# Editing a nanobody against an ABC transporter ATP-binding protein

The target was the ATP-binding protein of a bacterial branched-chain amino acid ABC transporter.

Target sequence: MLEVQGLTAGYGKITALTGVDLEVEEGELVAIIGANGAGKTTLLSAIAGLRPVQGGTICFRGRRIERLPSWSRVRLGLALVPEGGRVFPDLSVEKNLRLGAFTVREPKPHLELVYALFPVLQERRRQRAGTLSGGERQMLAIGRALMAGPQLLLVDEVSMGLMPKLVPEVLGTFRRLRDERRMSVLLAEQNAREALAVVDRGYVLKNGQVALSGAAAELRANEEVKRAYLGA

Starting nanobody sequence, numbered sequentially along the chain: EVQLVESGGGLVQPGGSLTLSCAASGFTFSYYIMAWYRQAPGKKRELVAGVISDGYAWWMDSVKGRFTISRDNAKNSVYLQMNSLRAEDTAVYYCAALLFPLLIDDPEYWGQGTLVTVSS

Co-folded model of the target and the binder:
């Protein structure tokens, strides 16, 4: 599905990622965990085409994509849920969703999936997005990415700022997408405990490099991971 | 250096028509979604319409049926055809370039704007 090899990327003269290797298999739910500043957003942005790569390769569904524009990657089946629950507050829920389908000829099946996953969005489809709760805005941001009909969903810290009781519900949506639609998901989260509870495998990103990787259960049992990310 | 230069604004009577043009340079035009925004006096800037490199376009409800967006990739230009103009369409119109549709409220580049006044 996705193969990232030797990825080096950054901002201007600053190198934020140094030789990152990772992969996501078809129908796999994978976490990237790490502190703020570890390079998680840079990594997702480079895969999504929002930042040029300085080195390495990105293969998606058997095709090199690191030189393709972001909208071409969306047409190939890649979508990003950006950090911060970014929605268009002056547009209705339905309008926000429709913007996510700009590359799709027949958006109705995707809209039906989004409403099945998040019934509250259908109930409030005519409501301005700016009046939604934080949890509902995150659902809308996820739904908007799903409107493109992706095969791989990149998710940047959607649990940040949510009430603790909503975190399992929102992250649980990615497990449903994997199970019901065989979607592949790469989830970047600072909330390592919650992320590792829903994913198959994880990568620990530290100072722009993969420090550790493995099955979720192995990472939860790892003493360094417990000290740095699970008990602090 | 990136430049987006709007033209075609002016004074027009209600019910009239205008065509806005935007000439782009300094970036790979085909990599970007091109869009028009507007800002009326005392109001926030709002999206009007957008178009991708293959010509697929969409409009906000307030202008649907009256405005048409298009682009010419050979000339690195984007256009907004505005028909059946109303007083509430009076605004400064901005050309914008976006790398990704999920960031449509945060365009990468902005033009300087062109004023459209709809008045009798």
């Amino acid at each position: 599905m996705l193969e990232v090899q030797g990825l080096t990327a950054g901002y201007g003269k600053i190198t934020a990622l140094t030789g990152v290797d990772l992969e996501v298999e078809e129908g796999e739910l994978v976490a990237i965990i790490g502190a703020n500043g570890a390079g998680k957003t840079t990594l997702l942005s480079a895969i999504a085409g929002l930042r040029p790569v300085q080195g390495g390769t990105i293969c998606f569904r058997g095709r090199r994509i690191e030189r393709l524009p972001s909208w071409s990657r969306v047409r190939l089946g890649l979508a990003l849920v950006p950090e911060g629950g970014r929605v268009f507050p002056d547009l209705s829920v339905e309008k926000n969703l429709r913007l996510g389908a700009f590359t799709v000829r027949e958006p109705k099946p995707h809209l039906e999936l989004v409403y099945a996953l998040f019934p509250v969005l259908q109930e409030r489809r005519r409501q301005r997005a700016g009046t939604l709760s934080g949890g509902e805005r995150q659902m809308l941001a996820i739904g908007r990415a799903l409107m493109a009909g992706p095969q791989l969903l990149l998710v940047d810290e959607v649990s940040m700022g949510l009430m603790p009781k909503l975190v399992p519900e929102v992250l649980g949506t990615f497990r449903r997408l994997r199970d019901e639609r065989r979607m592949s998901v790469l989830l970047a989260e600072q909330n390592a405990r919650e992320a590792l509870a829903v994913v198959d495998r994880g990568y620990v990103l530290k100072n722009g490099q993969v420090a550790l990787s493995g099955a979720a259960a192995e990472l939860r049992a790892n003493e360094e991971v417990k000290r740095a990310y699970l008990g602090a | 250096e990136v430049q987006l230069v709007e033209s075609g604004g002016g004074l027009v009577q209600p019910g009239g028509s205008l065509t806005l043009s935007c000439a782009a340079s300094g970036f790979t035009f085909s990599y970007y979604i091109m869009a028009w925004y507007r800002q009326a006096p005392g109001k926030k800037r709002e999206l009007v319409a957008g178009v991708i490199s293959d010509g697929y376009a969409w409009w906000m409800d307030s202008v649907k049926g009256r405005f048409t967006i298009s682009r010419d990739n050979a000339k690195n230009s984007v256009y907004l055809q505005m028909n059946s103009l109303r007083a509430e369409d009076t605004a400064v119109y901005y050309c914008a370039a976006l790398l990704f549709p999920l960031l449509i409220d945060d365009p990468e580049y902005w033009g300087q704007g062109t004023l459209v006044t709809v008045s009798s």

All target-binder complexes were modeled, and the binding outcomes drawn from them were predictions, not measurements.

## Candidate 1

Editing Leu103 to Ile and Ile104 to Leu in the binder's CDR3 produced predicted binding equivalent to that of the starting design, the first reference. Leu103 had rested against target Arg86, whereas Ile103 only grazed Arg86 and Leu50. Leu104 kept the contact with target Phe88 and added Arg144. These small changes in branching may have offset each other, and neither was kept.

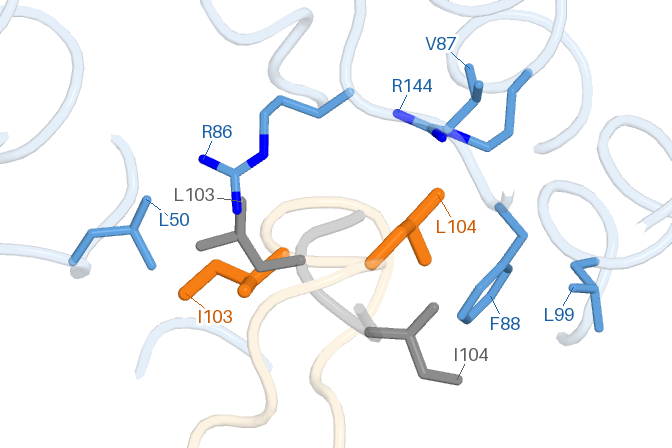
Leu103 to Ile and Ile104 to Leu, with old side chains in gray, new ones in orange, and target residues including Arg86, Phe88 and Arg144 in blue. The close-ups each come from a single predicted structure, whose polar contacts are dashed; some don't hold up in repeat predictions, and the text doesn't count them.

## Candidate 2

Asp105 to Val in CDR3 was modeled as a probable wash. Aspartate had lain against target Phe88, and valine also reached Arg86 and Val87, while binder Leu102 met target Val74. The wider nonpolar contact brought no evident advantage, so the reference stood.

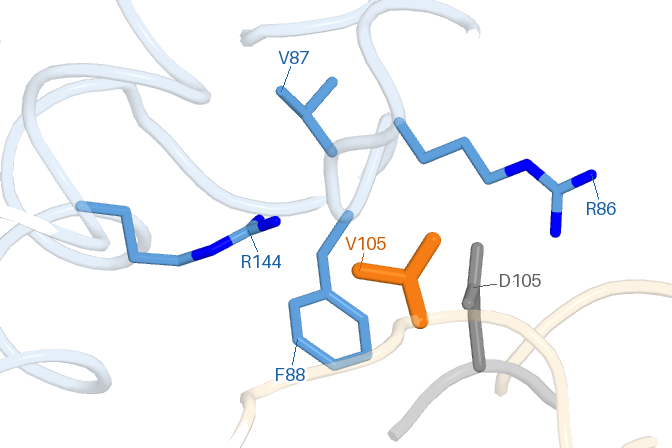
Asp105 to Val beside target Arg86, Val87 and Phe88.

## Candidate 3

Ser30 to Arg in CDR1, with Leu103 to Ala in CDR3, was judged a non-event for predicted binding. Ser30 had brushed target Trp71 and Leu103 had leaned on target Arg86, but neither replacement found a steady partner. A new contact between binder Phe100 and target Leu99 may have compensated. Both edits were dropped.

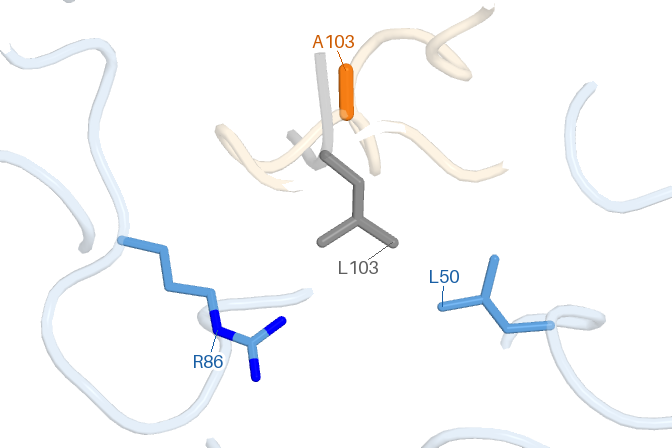
Leu103 to Ala near target Leu50 and Arg86.

## Candidate 4

Relative to the reference, Ile52 to Phe in CDR2 and Phe100 to His in CDR3 made the nanobody a poorer predicted binder. Ile52 had sat against target Phe102, and Phe100 had skimmed target Ser70 and Val74. The edited binder could not be placed reliably, so contacts could not explain the decline, and neither edit could be singled out. The reference was retained.

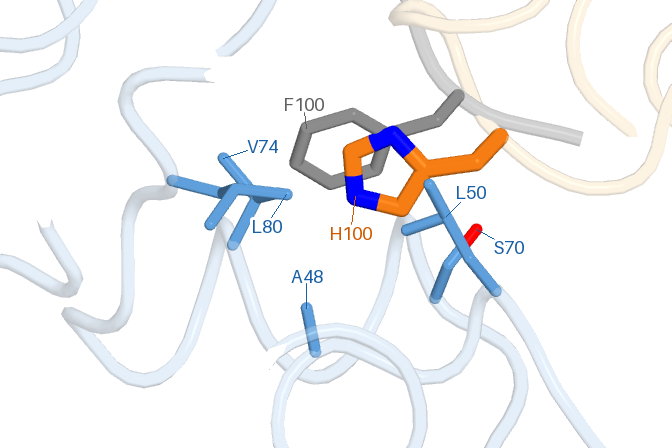
Phe100 to His with target Leu50, Ser70, Val74 and Leu80.

## Candidate 5

In terms of computed binding, Leu103 to Tyr with Asp105 to Met in CDR3 was neither a gain nor a loss. Tyrosine traded leucine's packing against target Arg86 for glancing contacts with Leu80, Pro82, Arg86 and Arg144. Methionine extended from target Phe88 to Arg86 and Val87. The binder shifted, bringing its Tyr56 onto target Leu99, but also drawing its Ile104 off target Phe88 and placing its Lys64 near the like-charged target Lys95. Neither edit was carried forward.

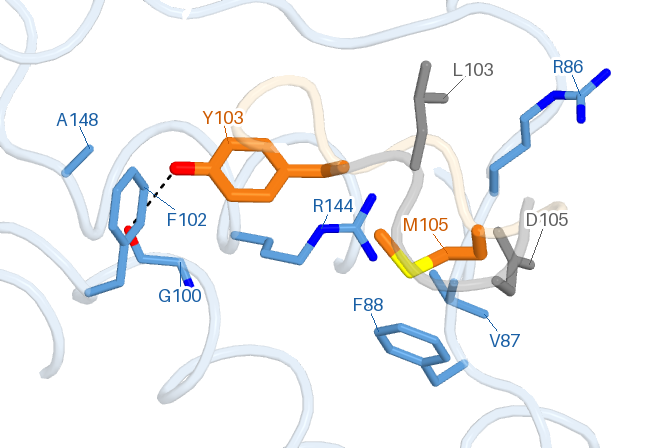
Leu103 to Tyr and Asp105 to Met among target Arg86, Val87, Phe88 and Arg144.

## Candidate 6

Tyr31 to His in CDR1 and Asp106 to Leu in CDR3, when compared with the reference, produced much the same predicted binding. Tyrosine had rested on target Pro69, while histidine only brushed target Trp71. Leu106 gave up the salt bridge to target Arg86 and made no lasting contact. Binder Leu102 left target Leu80 and formed a backbone hydrogen bond to target Arg144, perhaps balancing the losses. The reference did not change.

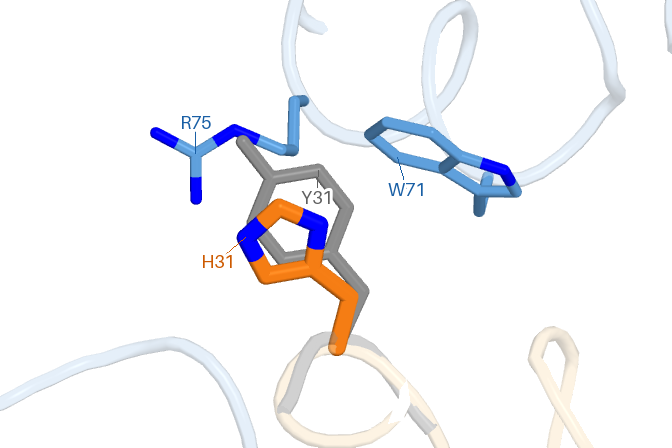
Tyr31 to His near target Trp71 and Arg75, with the old binder overlaid on the new pose.

## Candidate 7

Tyr56 to Asp in CDR2 came out as a probable wash in modeled binding. Aromatic packing against target Phe102 gave way to a salt bridge with target Lys95. As the binder moved, its Phe100 met target Phe88 and Leu99, while its Leu102 and Ile104 left target Leu80 and Phe88, respectively. The exchange appeared roughly even, and the edit was set aside.

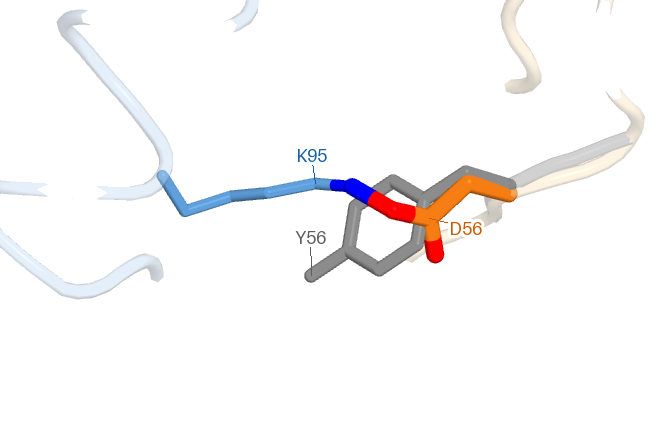
Tyr56 to Asp beside target Lys95, with the old binder overlaid on the new pose.

## Candidate 8

Tyr56 to Glu in CDR2, with Leu102 to Tyr in CDR3, amounted to a non-event for predicted binding. Glu56 likewise exchanged target Phe102 for a salt bridge with Lys95. The larger Tyr102 lay against target Leu50, Pro82 and Arg86 instead of Leu80. In the altered pose, target Phe102 was met by binder Tyr31 and Leu99 instead of Ile52, and binder Trp58 lost target Leu99. The starting design remained the reference.

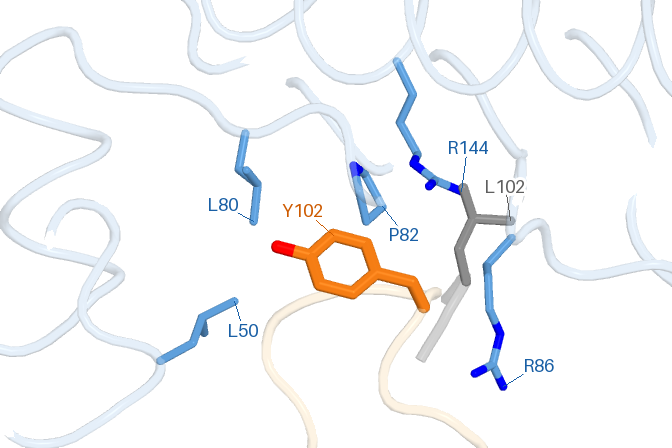
Leu102 to Tyr among target Leu50, Leu80, Pro82 and Arg86, with the old binder overlaid on the new pose.

## Candidate 9

Relative to the reference, Tyr31 to Asp in CDR1 and Pro101 to Leu in CDR3 made the nanobody a better predicted binder. Where tyrosine had rested on target Pro69, Asp31 hydrogen-bonded to the backbone and side chain of target Ser70. That serine lay at the start of a helix, where exposed backbone amides often suit a carboxylate.

Pro101 had touched target Phe102, but Leu101 reached a nonpolar patch formed by target Ala48, Leu50 and Leu80. The pose changed, and binder Leu103 gained packing and a backbone hydrogen bond with target Arg144. Binder Ile104 moved from target Phe88 to Arg86, and binder Leu102 left target Leu80. Either edit or both could have been responsible, and the pair entered the new reference.

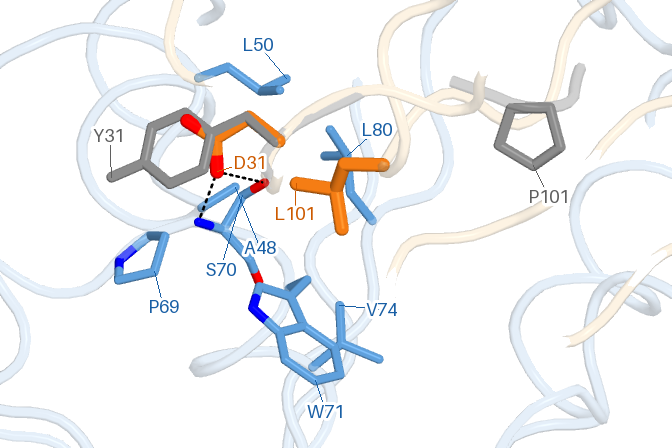
Tyr31 to Asp and Pro101 to Leu with target Ala48, Leu50, Ser70 and Leu80, the old binder overlaid on the new pose.

## Candidate 10

In terms of computed binding, Ser53 to Ile in CDR2 with Phe100 to Leu in CDR3 was an improvement over the reference. Serine had scarcely reached target Trp71, whereas isoleucine laid a nonpolar side chain against it. Leu100 kept phenylalanine's contacts with target Trp71 and Phe102 but released Val74. Binder Asp31 added a hydrogen bond to the backbone of target Trp71, and binder Met60 reached target Asp90. Both edits were kept, although this candidate could not separate their effects.

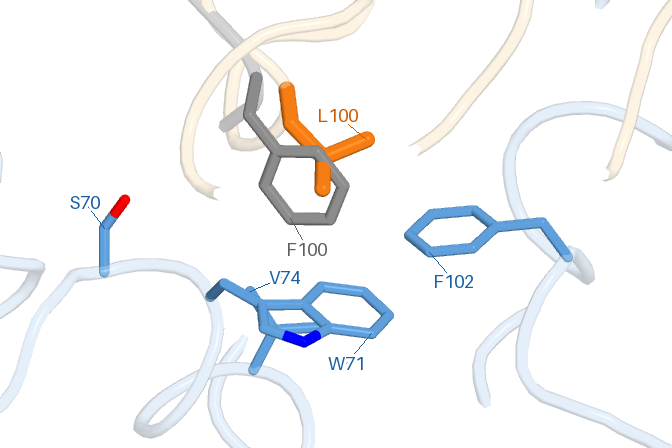
Phe100 to Leu among target Ser70, Trp71, Val74 and Phe102.

## Candidate 11

Asp54 to Thr in CDR2, when compared with the reference, produced tighter predicted binding. Asp54 had formed a salt bridge with target Arg75 in the starting design, but by this stage it had no steady partner. Threonine settled against target Trp71, whose ring plausibly preferred an uncharged neighbor bearing a methyl group. This candidate became the reference.

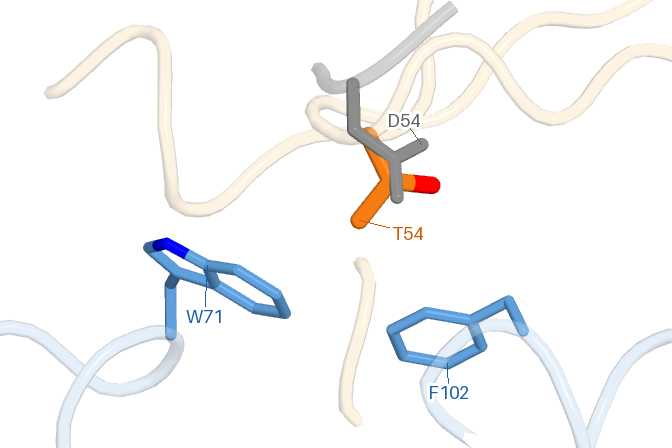
Asp54 to Thr near target Trp71 and Phe102.

## Candidate 12

Tyr56 to Ile in CDR2 was modeled as a probable impairment. Tyrosine had spanned target Leu99 and Phe102, but isoleucine held only Phe102, although binder Leu102 regained target Leu80. The shorter side chain probably surrendered packing without the compensating salt bridge that aspartate and glutamate had made earlier. Tyr56 stayed.

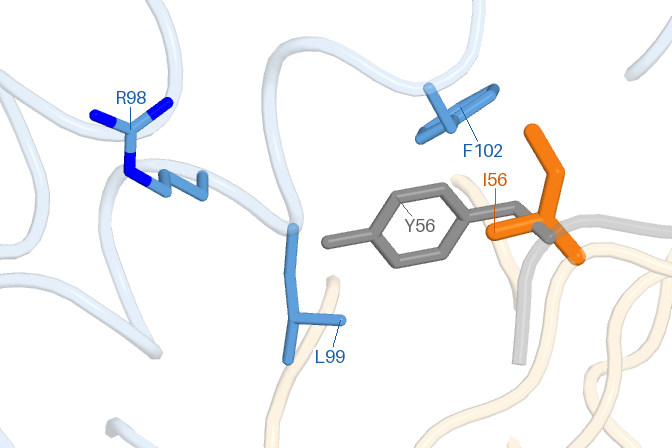
Tyr56 to Ile beside target Arg98, Leu99 and Phe102.

## Candidate 13

Ile104 to Asp in CDR3 appeared to be a non-event for predicted binding. Both side chains lay against target Arg86, and the new carboxylate formed no salt bridge with it. The position therefore seemed not to require a hydrophobic residue. The reference kept Ile104.

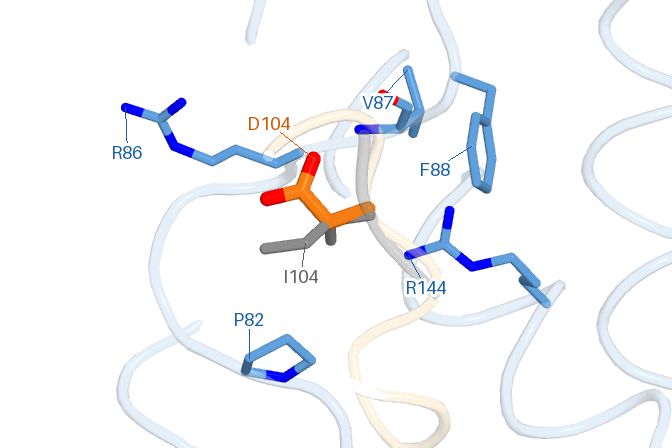
Ile104 to Asp near target Arg86, Phe88 and Arg144.

## Candidate 14

Relative to the reference, returning Leu100 to Phe in CDR3 made the nanobody a poorer predicted binder. Either residue contacted target Trp71 and Phe102, but with phenylalanine, binder Ser30 lost its contact with Trp71. The bulkier ring may have disturbed the fit around that tryptophan. This reversal isolated one edit from candidate 10 and supported Leu100, which was retained.

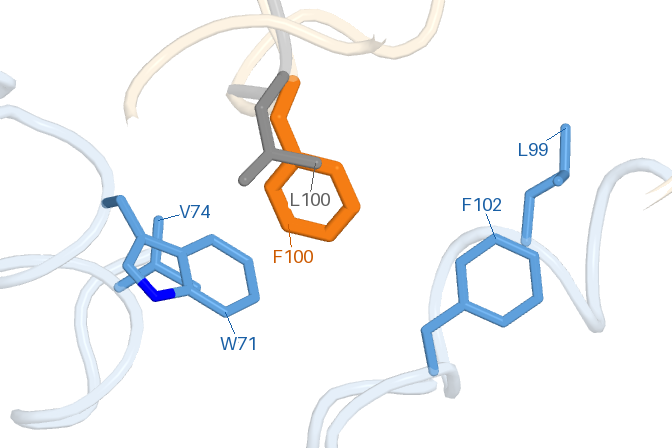
Leu100 to Phe among target Trp71, Val74, Leu99 and Phe102.

## Candidate 15

In terms of computed binding, Leu101 to Met in CDR3 was an improvement over the reference. Methionine preserved leucine's contacts with target Ala48, Leu50 and Leu80 and added Ser70 and Val74. Its longer, unbranched chain probably followed this largely nonpolar surface more closely. Met101 was carried forward into the reference.

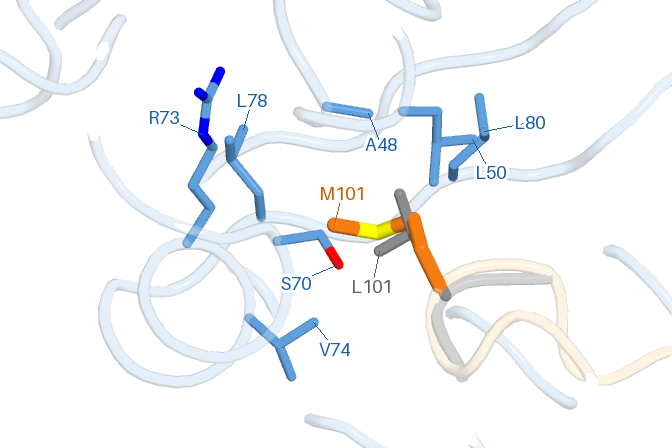
Leu101 to Met among target Ala48, Leu50, Ser70, Val74 and Leu80.

## Candidate 16

Trp58 to Ala in CDR2, when compared with the reference, produced far looser predicted binding. The indole had covered target Phe88, Leu91 and Leu99. Alanine touched target Leu91, Lys95 and Leu99 in a shifted pose, but a methyl group presumably could not replace so broad a surface. Across the interface, binder Ser30 left target Trp71. Binder Asp31 lost target Pro69 and its hydrogen bond to the Ser70 backbone, instead lying against Trp71 and pairing with Arg75. The edit was rejected.

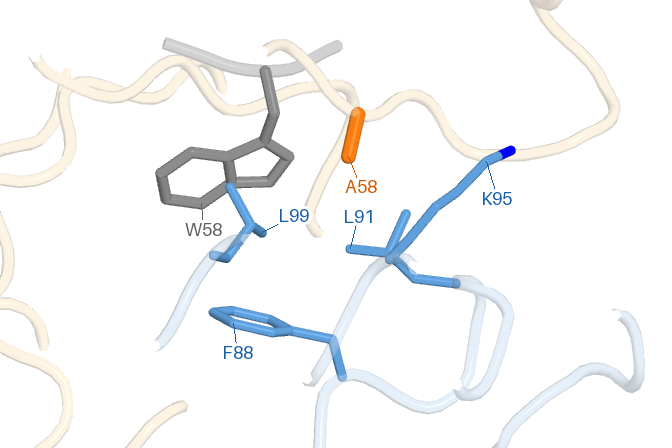
Trp58 to Ala beside target Phe88, Leu91, Lys95 and Leu99.

## Candidate 17

Leu103 to Asp in CDR3 was modeled as a probable impairment, and a large one. Leucine had packed against target Phe102 and Arg144, with a backbone hydrogen bond to the latter. Aspartate instead formed a salt bridge with target Arg86, and the binder shifted, losing the same CDR1 contacts as in candidate 16. Isoleucine, alanine and tyrosine had been tolerated here in paired edits, but all were uncharged and were tried before Leu103 took up these contacts. Its later setting probably suited a charge poorly, and Leu103 stayed.

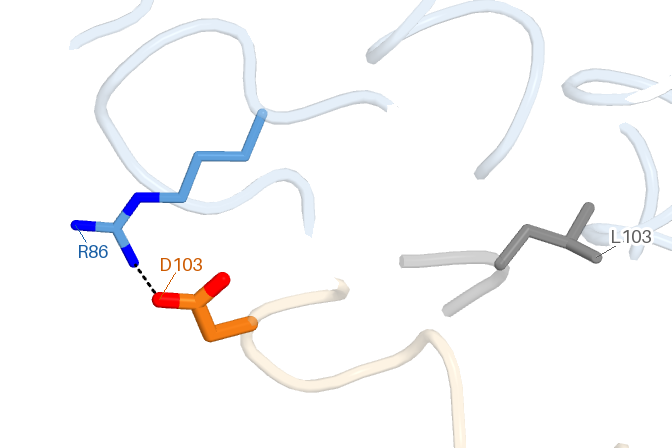
Leu103 to Asp beside target Arg86, with the old binder overlaid on the new pose.

## The final design and what the target favored

Candidate 15 was the best overall, with far better predicted binding than the starting design. It carried Tyr31 to Asp, Ser53 to Ile, Asp54 to Thr, Phe100 to Leu and Pro101 to Met, and its interface was modeled with confidence.

Final sequence: EVQLVESGGGLVQPGGSLTLSCAASGFTFSDYIMAWYRQAPGKKRELVAGVIITGYAWWMDSVKGRFTISRDNAKNSVYLQMNSLRAEDTAVYYCAALLLMLLIDDPEYWGQGTLVTVSS

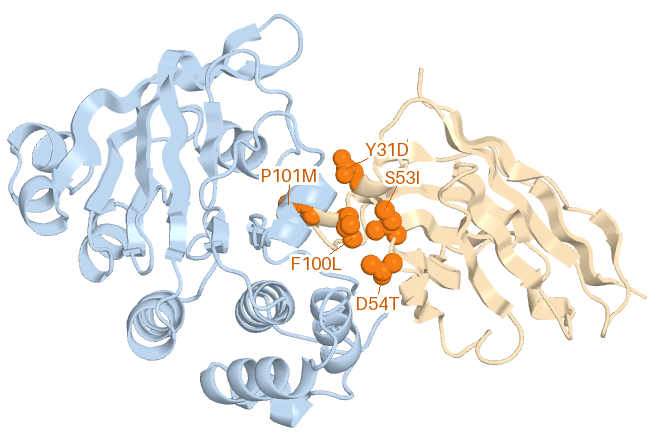
The whole final complex, with the target in pale blue, the binder in pale orange, and side chains that differ from the start as orange spheres.

The predictions favored well-fitted hydrophobic side chains supported by hydrogen bonds. Single edits gave the clearest case for binder Trp58 across target Phe88, Leu91 and Leu99, and for binder Leu103 against target Phe102 and Arg144. They also favored a flexible Met101 on the target patch around Leu50 and Leu80, an aromatic Tyr56 spanning target Leu99 and Phe102, and the moderately sized, uncharged Thr54 and Leu100 against target Trp71. Binder Asp31 at the start of the target helix and binder Ile53 beside that tryptophan fitted this picture, though neither was tested alone.

Binder positions 104 to 106 tolerated the edits tried. The predictions argued against shortening the binder's aromatic residues at 56 and 58 to aliphatic ones, restoring a bulky ring at 100, or trading the packing at 103 for a negative charge, even one that formed a salt bridge.